Engineer: An arginine sits on a strand of this target, between a lysine and an alanine. What are we working with?

Analyst: A bacterial PepSY domain-containing protein, with an antibody Fv as the binder. The structures are computed, and every rise or fall in binding is a prediction that no measurement has checked.

Engineer: The target sequence is: MRTRAEVEELIQRLFQEIGYDAAELVQIKPKDGTWENALSYEITQKDGKRAKIYRRDLDDANEQGMKDALRGFK

The starting Fv, numbered sequentially along each chain, is: VH: EVQLVESGAEVKKPGSSVKVSCKASGGTSGRYNTTWVRQAPGQGLEWVGGFIALLDLPNYAQKFQGRVTITADESTSTAYMELTSLTSEDTAVYYCARGDEDDFGRFDPWGQGTLVTVSS VL: DIQLTQSPSSLSASVGDRVTITCQASQDIQDFLNWYQQKPGKAPNLLIYDARTLQTGVPSRFRGSGSGTDFTFTISSLQPEDIATYYCQQSQDIVLTFGQGTRLEIK

A model of the two together, with the target as the first chain:
């Protein structure tokens, strides 16, 4: 179980690890439920493009799942 | 419950401009995303542009870039859309709609629509 | 820009019928798809957002499904008041786009 700070930090770290600039993230929010129990998170980039990142992919550090969700960013 | 009331119908000549207002009432505080969508007679919905609160910037559909300006006056809770260099192809009903600050792609409620007729 | 193509462009159905409308996106938009209803002479009204979530106050006969590029809107049992044009709309990009609309009539 992760806090808001832990989820935000994890998303930002994985975003950078797959080759994206974490400074381009302007919003992260849970899509359903609380920060600790949501099944997915919505992220918004500076250019306004949005993606949904699944908790399962965060928990498993699934780089391919994150790349798939971020297809079309930048 | 927010209600959006738009300004009245307008008849314009080609080459002129129109400015449609969209006033919110029924009080919620905070920032909102506003969008403008038009519909020519017998046609579908066409997005014109909007204001993205998260980015603090307007954004316009490419075909309107350079002739549309979207603004807001927070003191009167009123958004505006101004379209310049009008042609008969701009004859349409212009709707405003609002969304919560954190969701710039979902809109509820909508204004009643403003008919703009462009004829010589 | 992300293009949305609805099918069919129009249809007629009887009260009580199951009605299905599809929307296809030109690229993967995950769940960032909404459905609107527009009755004659009225503003559009939001029915479904994020592909499948009903807006507050919308009857449960309306359903949305799909993700990625292929989306479906269903009315489980058509009612007379459902005469309208239905639009899909994507919101993954700040450049918003609508499908061309599907006009639904009661025969």
């Amino acid at each position: 179980m992760r806090t808001r700070a832990e989820v935000e930090e994890l998303i930002q770290r994985l975003f950078q690890e797959i080759g994206y600039d974490a400074a381009e993230l302007v919003q992260i929010k849970p899509k359903d439920g609380t920060w600790e129990n949501a099944l997915s998170y919505e992220i918004t980039q500076k250019d306004g493009k949005r993606a949904k990142i699944y908790r399962r992919d965060l928990d498993d550090a699934n780089e391919q799942g994150m790349k798939d969700a971020l297809r079309g960013f930048k | 419950e927010v209600q959006l009331v738009e300004s009245g119908a307008e008849v314009k000549k080609p080459g002129s401009s129109v400015k449609v207002s969209c006033k919110a009432s029924g009080g919620t505080s905070g920032r909102y995303n506003t969008t403008w969508v038009r519909q020519a007679p017998g046609q579908g919905l066409e997005w014109v542009g909007g204001f993205i609160a998260l980015l603090d910037l307007p954004n316009y559909a490419q075909k309107f870039q350079g002739r549309v300006t979207i603004t807001a006056d927070e003191s009167t809770s009123t958004a505006y859309m101004e379209l310049t260099s009008l042609t008969s192809e701009d004859t349409a009903v212009y709707y405003c709609a609002r969304g919560d600050e954190d969701d710039f792609g979902r809109f509820d409620p909508w204004g009643q629509g403003t008919l703009v007729t462009v004829s010589s | 820009d992300i293009q949305l193509t609805q099918s069919p462009s129009s249809l007629s159905a009887s009260v009580g019928d199951r009605v299905t409308i599809t929307c296809q996106a030109s690229q993967d938009i995950q769940d960032f798809l909404n459905w609107y209803q527009q009755k004659p002479g009225k503003a559009p009204n939001l029915l479904i957002y994020d592909a499948r979530t009903l807006q507050t106050g919308v009857p449960s006969r309306f359903r949305g499904s799909g993700s990625g590029t292929d989306f479906t809107f269903t009315i489980s049992s058509l009612q007379p008041e459902d005469i309208a044009t239905y639009y899909c709309q994507q919101s993954q990009d700040i450049v918003l786009t609508f499908g061309q609309g599907t006009r639904l009539e009661i025969k």

How do they meet?

Analyst: That arginine, target R50, forms a salt bridge with heavy-chain D103, lies against heavy-chain F104 and light-chain F32, and hydrogen-bonds with light-chain S91 and Q92. Binder aspartates pair with target K29, K31, K49 and K52, while heavy-chain L54 covers target V26, Q27 and T44.

Engineer: What happens with heavy-chain L57K and light-chain Q30W?

Analyst: The modelled interface improves, and this becomes the working design. W30 keeps the glutamine's contacts with target A51 and K52, including the hydrogen bond to the K52 backbone, and its larger ring reaches F73. K57 grazes target K46, where leucine had no steady partner. The extra packing may help, but neither change is isolated.

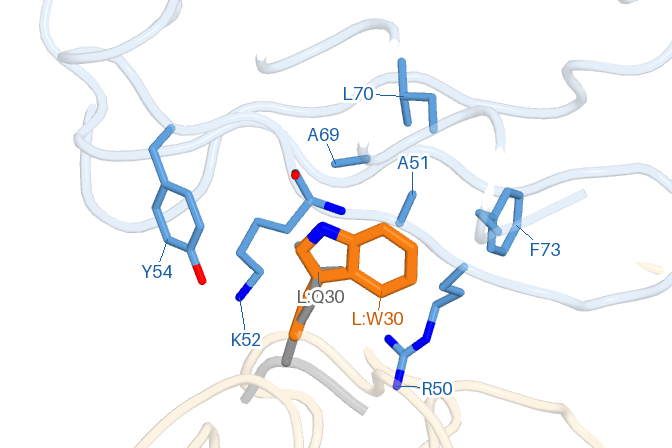
Light-chain Q30W near target A51, K52 and F73, with the old side chain gray, the new one orange and target residues blue. Dashes in these pictures mark polar contacts in a single prediction; some don't hold up in repeat predictions, and the text doesn't count them.

Engineer: And heavy-chain G105L with light-chain F32G?

Analyst: Computed binding goes down sharply, with no reliable pose. Glycine removes the ring that covered target E42, R50, A51 and K52, while leucine adds bulk where G105 just brushed R50. A cavity, crowding or both could be responsible.

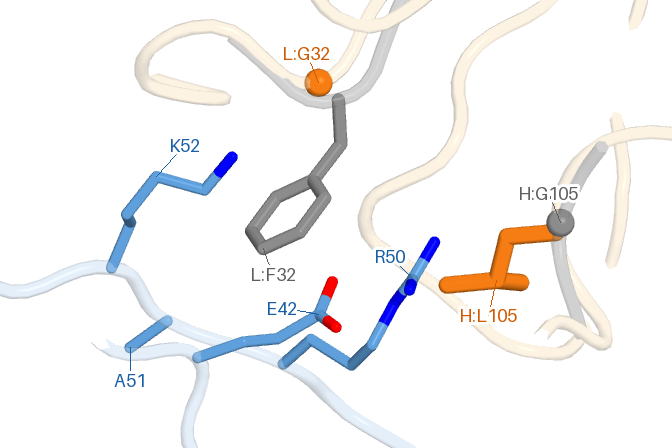
Light-chain F32G and heavy-chain G105L, laid onto the earlier pose, with target E42, R50, A51 and K52.

Engineer: How about heavy-chain D102K and F104V?

Analyst: The pair is predicted to be deleterious. K102 keeps a backbone hydrogen bond to target K29 and adds Q27, and V104 still meets R50. However, light-chain W30 and I94 lose hydrogen bonds to the target backbone. A lysine beside target K29 may also be electrostatically unfavorable.

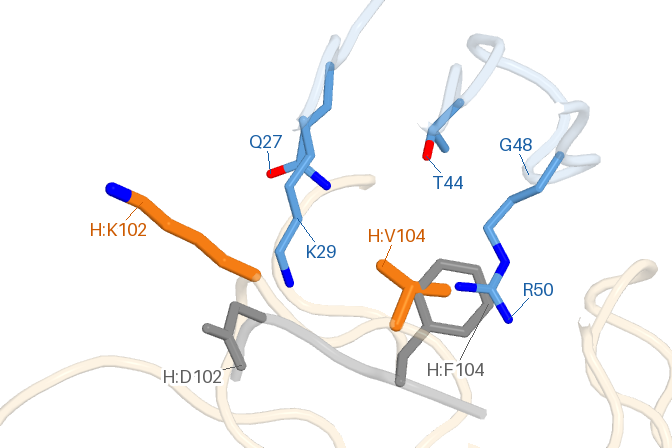
Heavy-chain F104V and D102K with target Q27, K29, T44, G48 and R50.

Engineer: What do heavy-chain F104L and light-chain S91L do?

Analyst: The modelled interface deteriorates. L104 retains target R50 and picks up T44, but L91 lacks serine's hydroxyl and holds R50 only through its backbone. Light-chain D50 also ends up near the like-charged target E42. Both effects plausibly cost something.

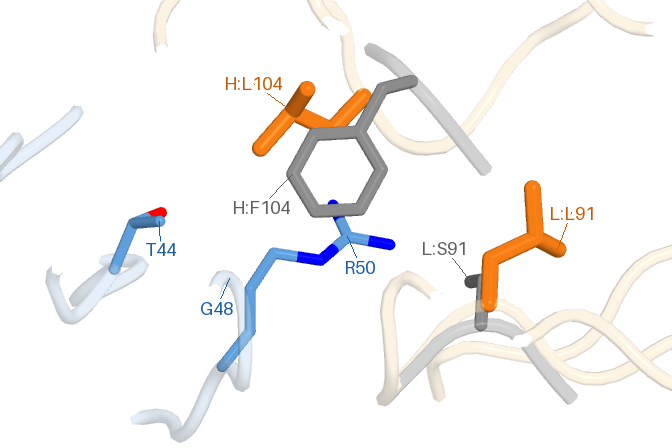
Heavy-chain F104L and light-chain S91L with target T44, G48 and R50.

Engineer: Suppose heavy-chain F104L comes with light-chain Q92W instead?

Analyst: Computed binding goes down steeply, and no trustworthy pose emerges. Q92 held the backbone of target R50 through both its own backbone and its side chain. Since F104L kept a pose in the previous round, suspicion falls on the bulky tryptophan.

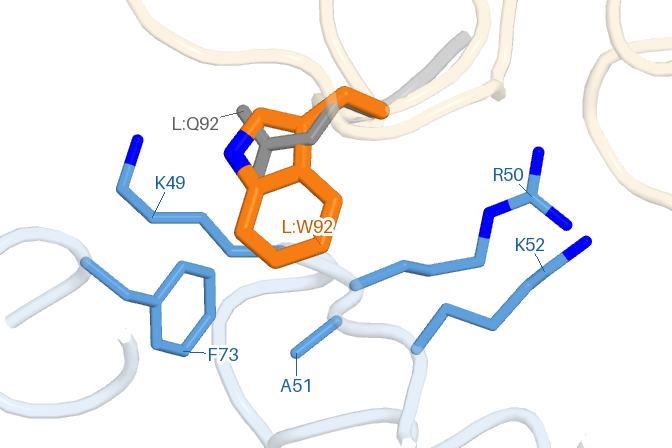
Light-chain Q92W, laid onto the earlier pose, with target K49, R50, A51, K52 and F73.

Engineer: What about light-chain W30R, S91E and Q92H together?

Analyst: They are predicted to be strongly deleterious, leaving the pose uncertain. They replace the side chains that hydrogen-bonded to target R50 and K52, and put a positive charge near K52. Their separate effects cannot be told apart.

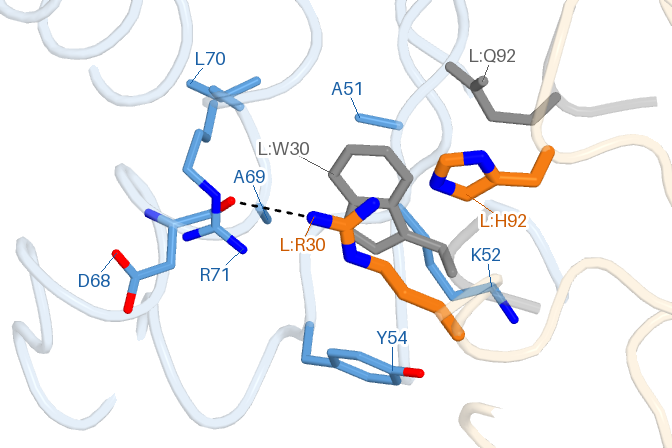
Light-chain W30R and Q92H with target A51, K52, Y54 and D68 through R71.

Engineer: Take heavy-chain L54I and D102K, plus light-chain D31N.

Analyst: Computed binding goes down. I54 keeps target V26 and Q27 but loses T44, and N31 trades a salt bridge with K52 for a neutral hydrogen bond. K102 preserves the backbone bond to target K29. Removing acids from a lysine-rich face probably weakens the attraction.

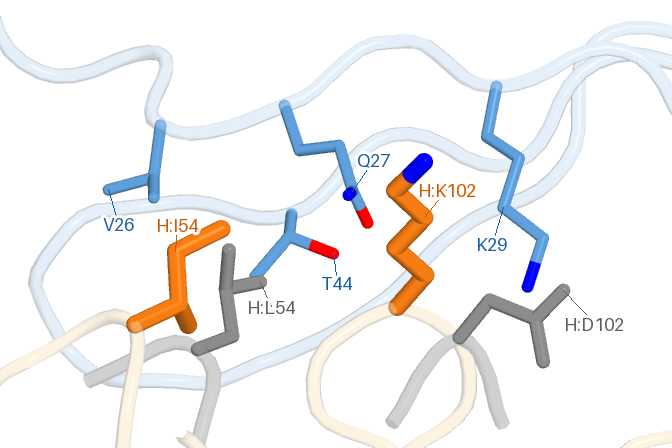
Heavy-chain L54I and D102K with target V26, Q27, K29 and T44.

Engineer: How do heavy-chain L54N and light-chain F32L fare?

Analyst: The modelled interface deteriorates badly, with no dependable placement. Asparagine puts a short polar group where leucine covered target V26, Q27 and T44, and L32 offers less surface than the ring beside R50. Both packing sites may suffer at once.

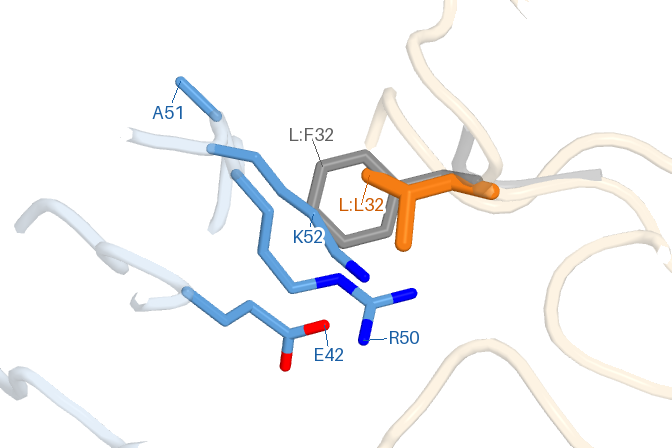
Light-chain F32L with target E42, R50, A51 and K52.

Engineer: And light-chain F32L with heavy-chain L55I and F104G?

Analyst: This set is predicted to be deleterious, though a pose survives. L32 keeps target R50 and K52 but loses E42 and A51. G104 swaps packing against R50 for a backbone hydrogen bond, and position 55 shifts from target V26 to K46. Heavy-chain D103 gains a salt bridge to target K29, which apparently cannot make up for the missing rings.

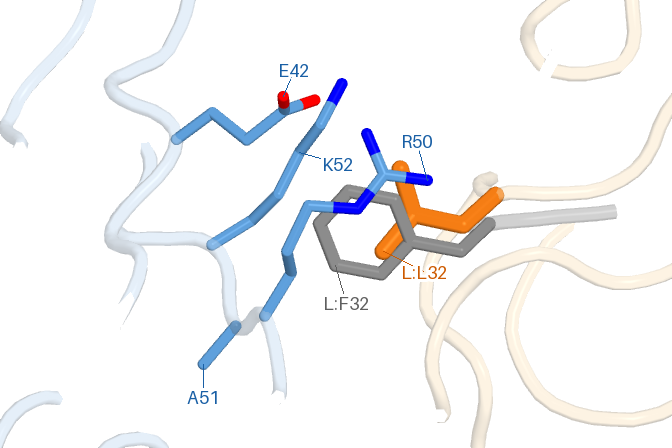
Light-chain F32L beside target E42, R50, A51 and K52.

Engineer: What comes of heavy-chain D102R and light-chain D93S?

Analyst: Computed binding goes down. Position 102 loses its backbone bond to target K29, position 93 loses its salt bridge to K49, and neither finds a steady replacement. This again suggests that acids suit this face.

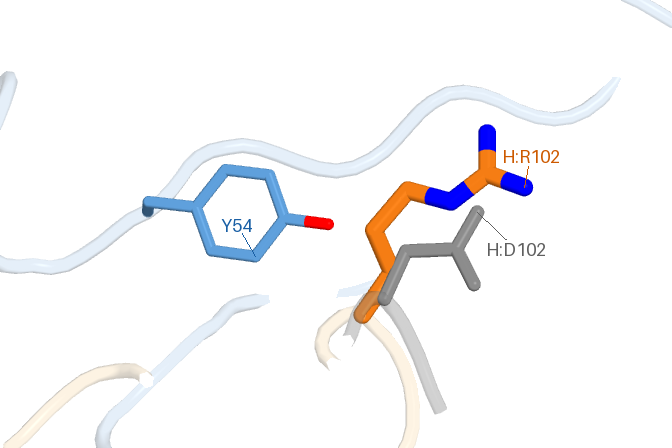
Heavy-chain D102R, with the old binder laid onto the new pose and target Y54 drawn.

Engineer: Now heavy-chain F104W with light-chain Q92Y?

Analyst: The modelled interface deteriorates severely, and the Fv has no convincing pose. Both positions contacted target R50, so enlarging them together may crowd it. Tyrosine also removes the amide that bonded to its backbone.

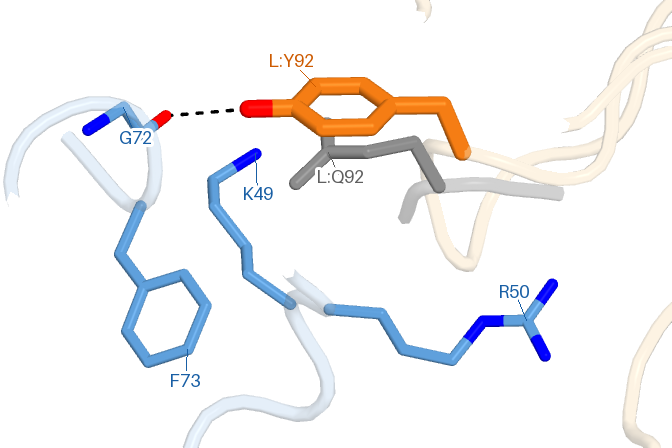
Light-chain Q92Y with target K49, R50, G72 and F73.

Engineer: What about heavy-chain F104Y with light-chain I94N?

Analyst: Computed binding goes up, and both changes join the working design. Y104 keeps a ring against target R50, touches T44 and adds a hydrogen bond to the G48 backbone. N94 gives up isoleucine's backbone bond with target G48, but bonds to the D47 backbone and nestles against D47, G48 and K49. Both new polar groups seem to suit the exposed backbone of this turn, so the credit is undivided.

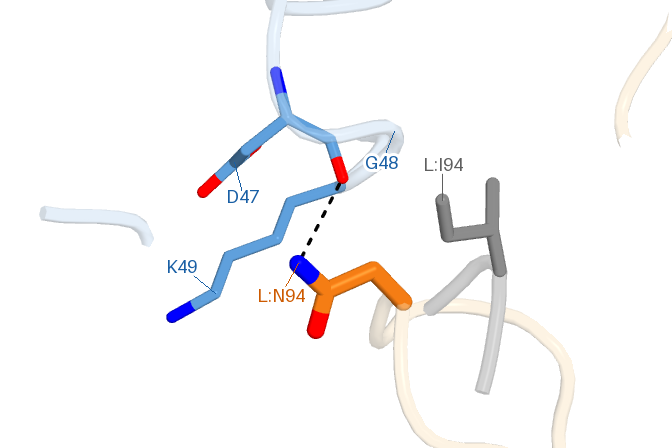
Light-chain I94N with target D47, G48 and K49.

Engineer: Next, heavy-chain L54Q and light-chain Q27N?

Analyst: They are predicted to be highly deleterious. Q54 only skims target V26 and Q27 and loses T44. Heavy-chain D103 loses its salt bridge to target R50, and Y104 its bond to G48. Light-chain position 27 has no steady contact before or after, so the lost hydrophobic packing is the likelier cause.

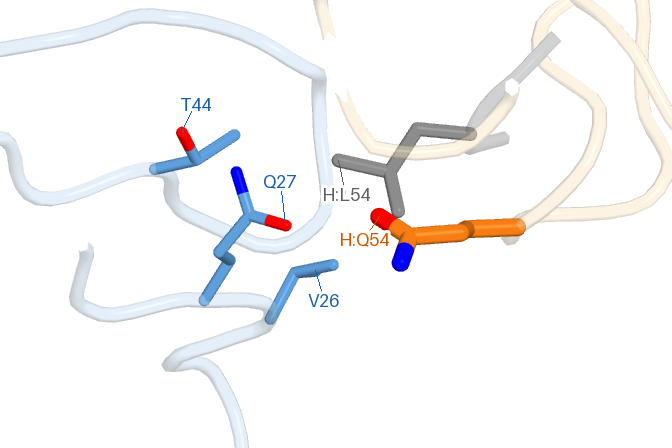
Heavy-chain L54Q with target V26, Q27 and T44.

Engineer: And heavy-chain Y104Q with light-chain Q92D?

Analyst: Computed binding goes down a long way, without a credible pose. Q104 lacks the ring that lay against target T44 and R50. Aspartate might seem suited to an arginine, but Q92 bonded to the R50 backbone, and a carboxylate cannot donate a hydrogen bond as an amide can.

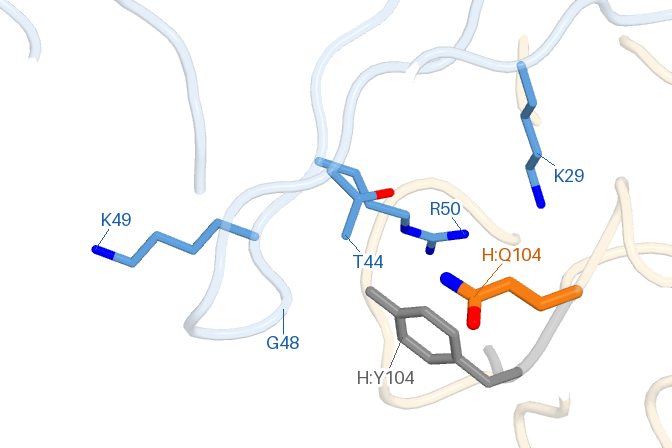
Heavy-chain Y104Q with target K29, T44, G48, K49 and R50.

Engineer: How do heavy-chain K57I and light-chain Q92R do?

Analyst: The modelled interface deteriorates greatly. Position 57 stays in faint contact with target K46 and D47. R92 keeps the backbone pairing with target R50, but its side chain bonds to the G72 backbone instead. Light-chain D93 loses its salt bridge to target K49, and heavy-chain L54 loses T44. The longer, positive side chain may unsettle the fit.

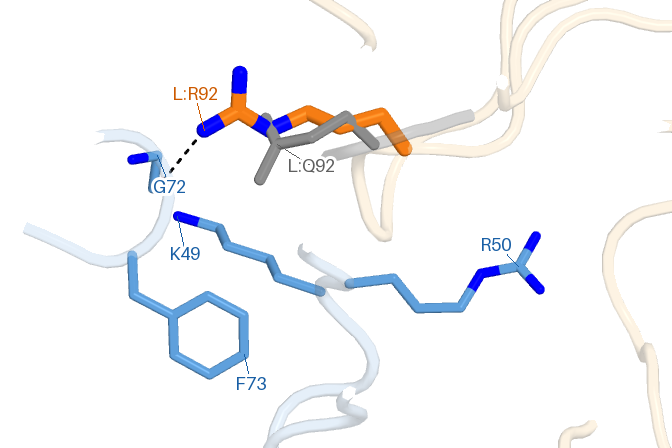
Light-chain Q92R with target K49, R50, G72 and F73.

Engineer: What if we combine light-chain F32Y and Q92L?

Analyst: Computed binding goes down heavily, and the Fv adopts a different pose. Y32 leaves target R50, A51 and K52 for K29, P30 and K31, hydrogen-bonding to E42 and the P30 backbone. L92 abandons target R50 for the backbone of D32 and G33. These new bonds apparently do not replace the original grip.

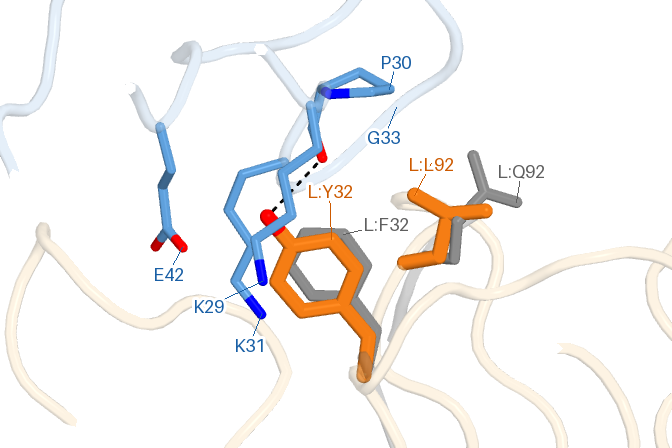
Light-chain F32Y and Q92L, with the old binder laid onto the new pose, near target K29, P30, K31, G33 and E42.

Engineer: And light-chain Q92L with heavy-chain K57Q?

Analyst: That is predicted to be severely deleterious, with no settled pose. K57 only brushed target K46 and D47, whereas leucine removes the Q92 side-chain bond to the R50 backbone. The latter looks more important, although Q92 is never changed alone.

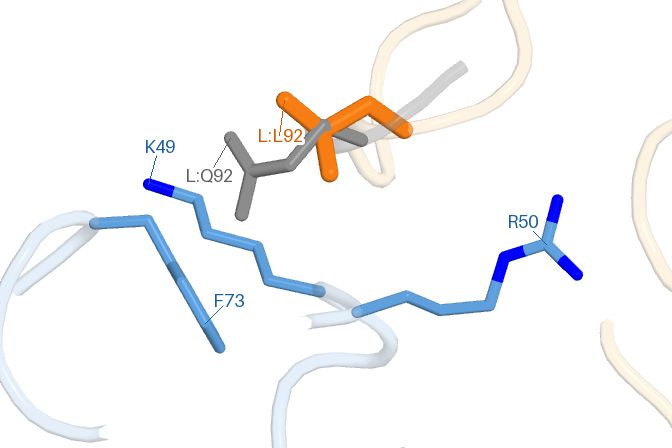
Light-chain Q92L with target K49, R50 and F73.

Engineer: What about heavy-chain L54F with light-chain W30Q and T53K?

Analyst: The modelled interface improves, and all three changes are kept. F54 covers the same target V26, Q27 and T44 with a broader hydrophobic side chain. K53 forms a salt bridge with target D32, where threonine had no steady partner, and light-chain D50 gains one with K52. The restored Q30 gives up tryptophan's contacts with target Y54, A69 and L70, but keeps A51 and K52. So tryptophan is dispensable in this combination, though the share of each change is unknown.

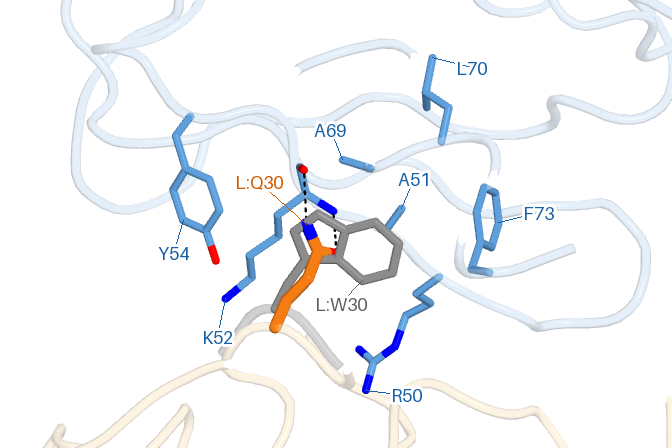
Light-chain W30Q with target R50, A51, K52, Y54, A69, L70 and F73.

Engineer: Which design comes out best overall?

Analyst: This one, carrying heavy-chain L54F, L57K and F104Y with light-chain T53K and I94N. Its computed binding is far above the start, and its interface is modelled with confidence.

Its sequence is: VH: EVQLVESGAEVKKPGSSVKVSCKASGGTSGRYNTTWVRQAPGQGLEWVGGFIAFLDKPNYAQKFQGRVTITADESTSTAYMELTSLTSEDTAVYYCARGDEDDYGRFDPWGQGTLVTVSS VL: DIQLTQSPSSLSASVGDRVTITCQASQDIQDFLNWYQQKPGKAPNLLIYDARKLQTGVPSRFRGSGSGTDFTFTISSLQPEDIATYYCQQSQDNVLTFGQGTRLEIK

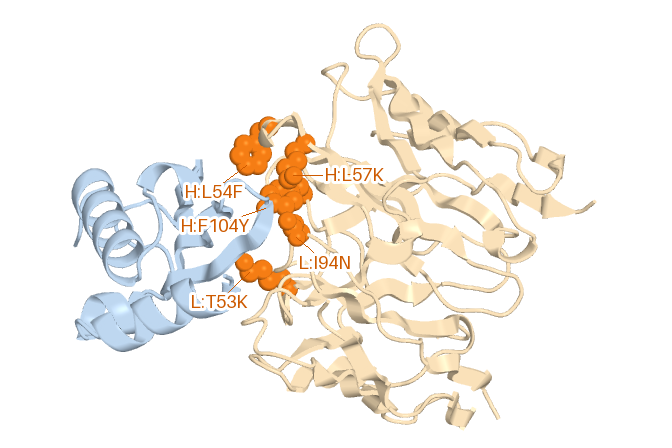
The final complex, with the target pale blue, the binder pale orange and side chains that differ from the start as orange spheres.

Engineer: So what does this target want from a binder?

Analyst: The predictions favor enclosing target R50 with rings at heavy-chain Y104 and light-chain F32, an acid at heavy-chain D103, and hydrogen bonds from light-chain S91 and Q92. They favor leucine or phenylalanine at heavy-chain 54, over target V26, Q27 and T44, and polar groups from heavy-chain Y104 and light-chain N94 along the target's D47 and G48 backbone. Charges do best matched locally: light-chain D31, D50 and D93 facing target lysines, and light-chain K53 facing target D32.

Because the changes come in groups, the warnings are inferences. The predictions argue against replacing light-chain Q92, shrinking either ring beside target R50, making heavy-chain 54 polar, or putting a positive charge at heavy-chain 102 beside target K29.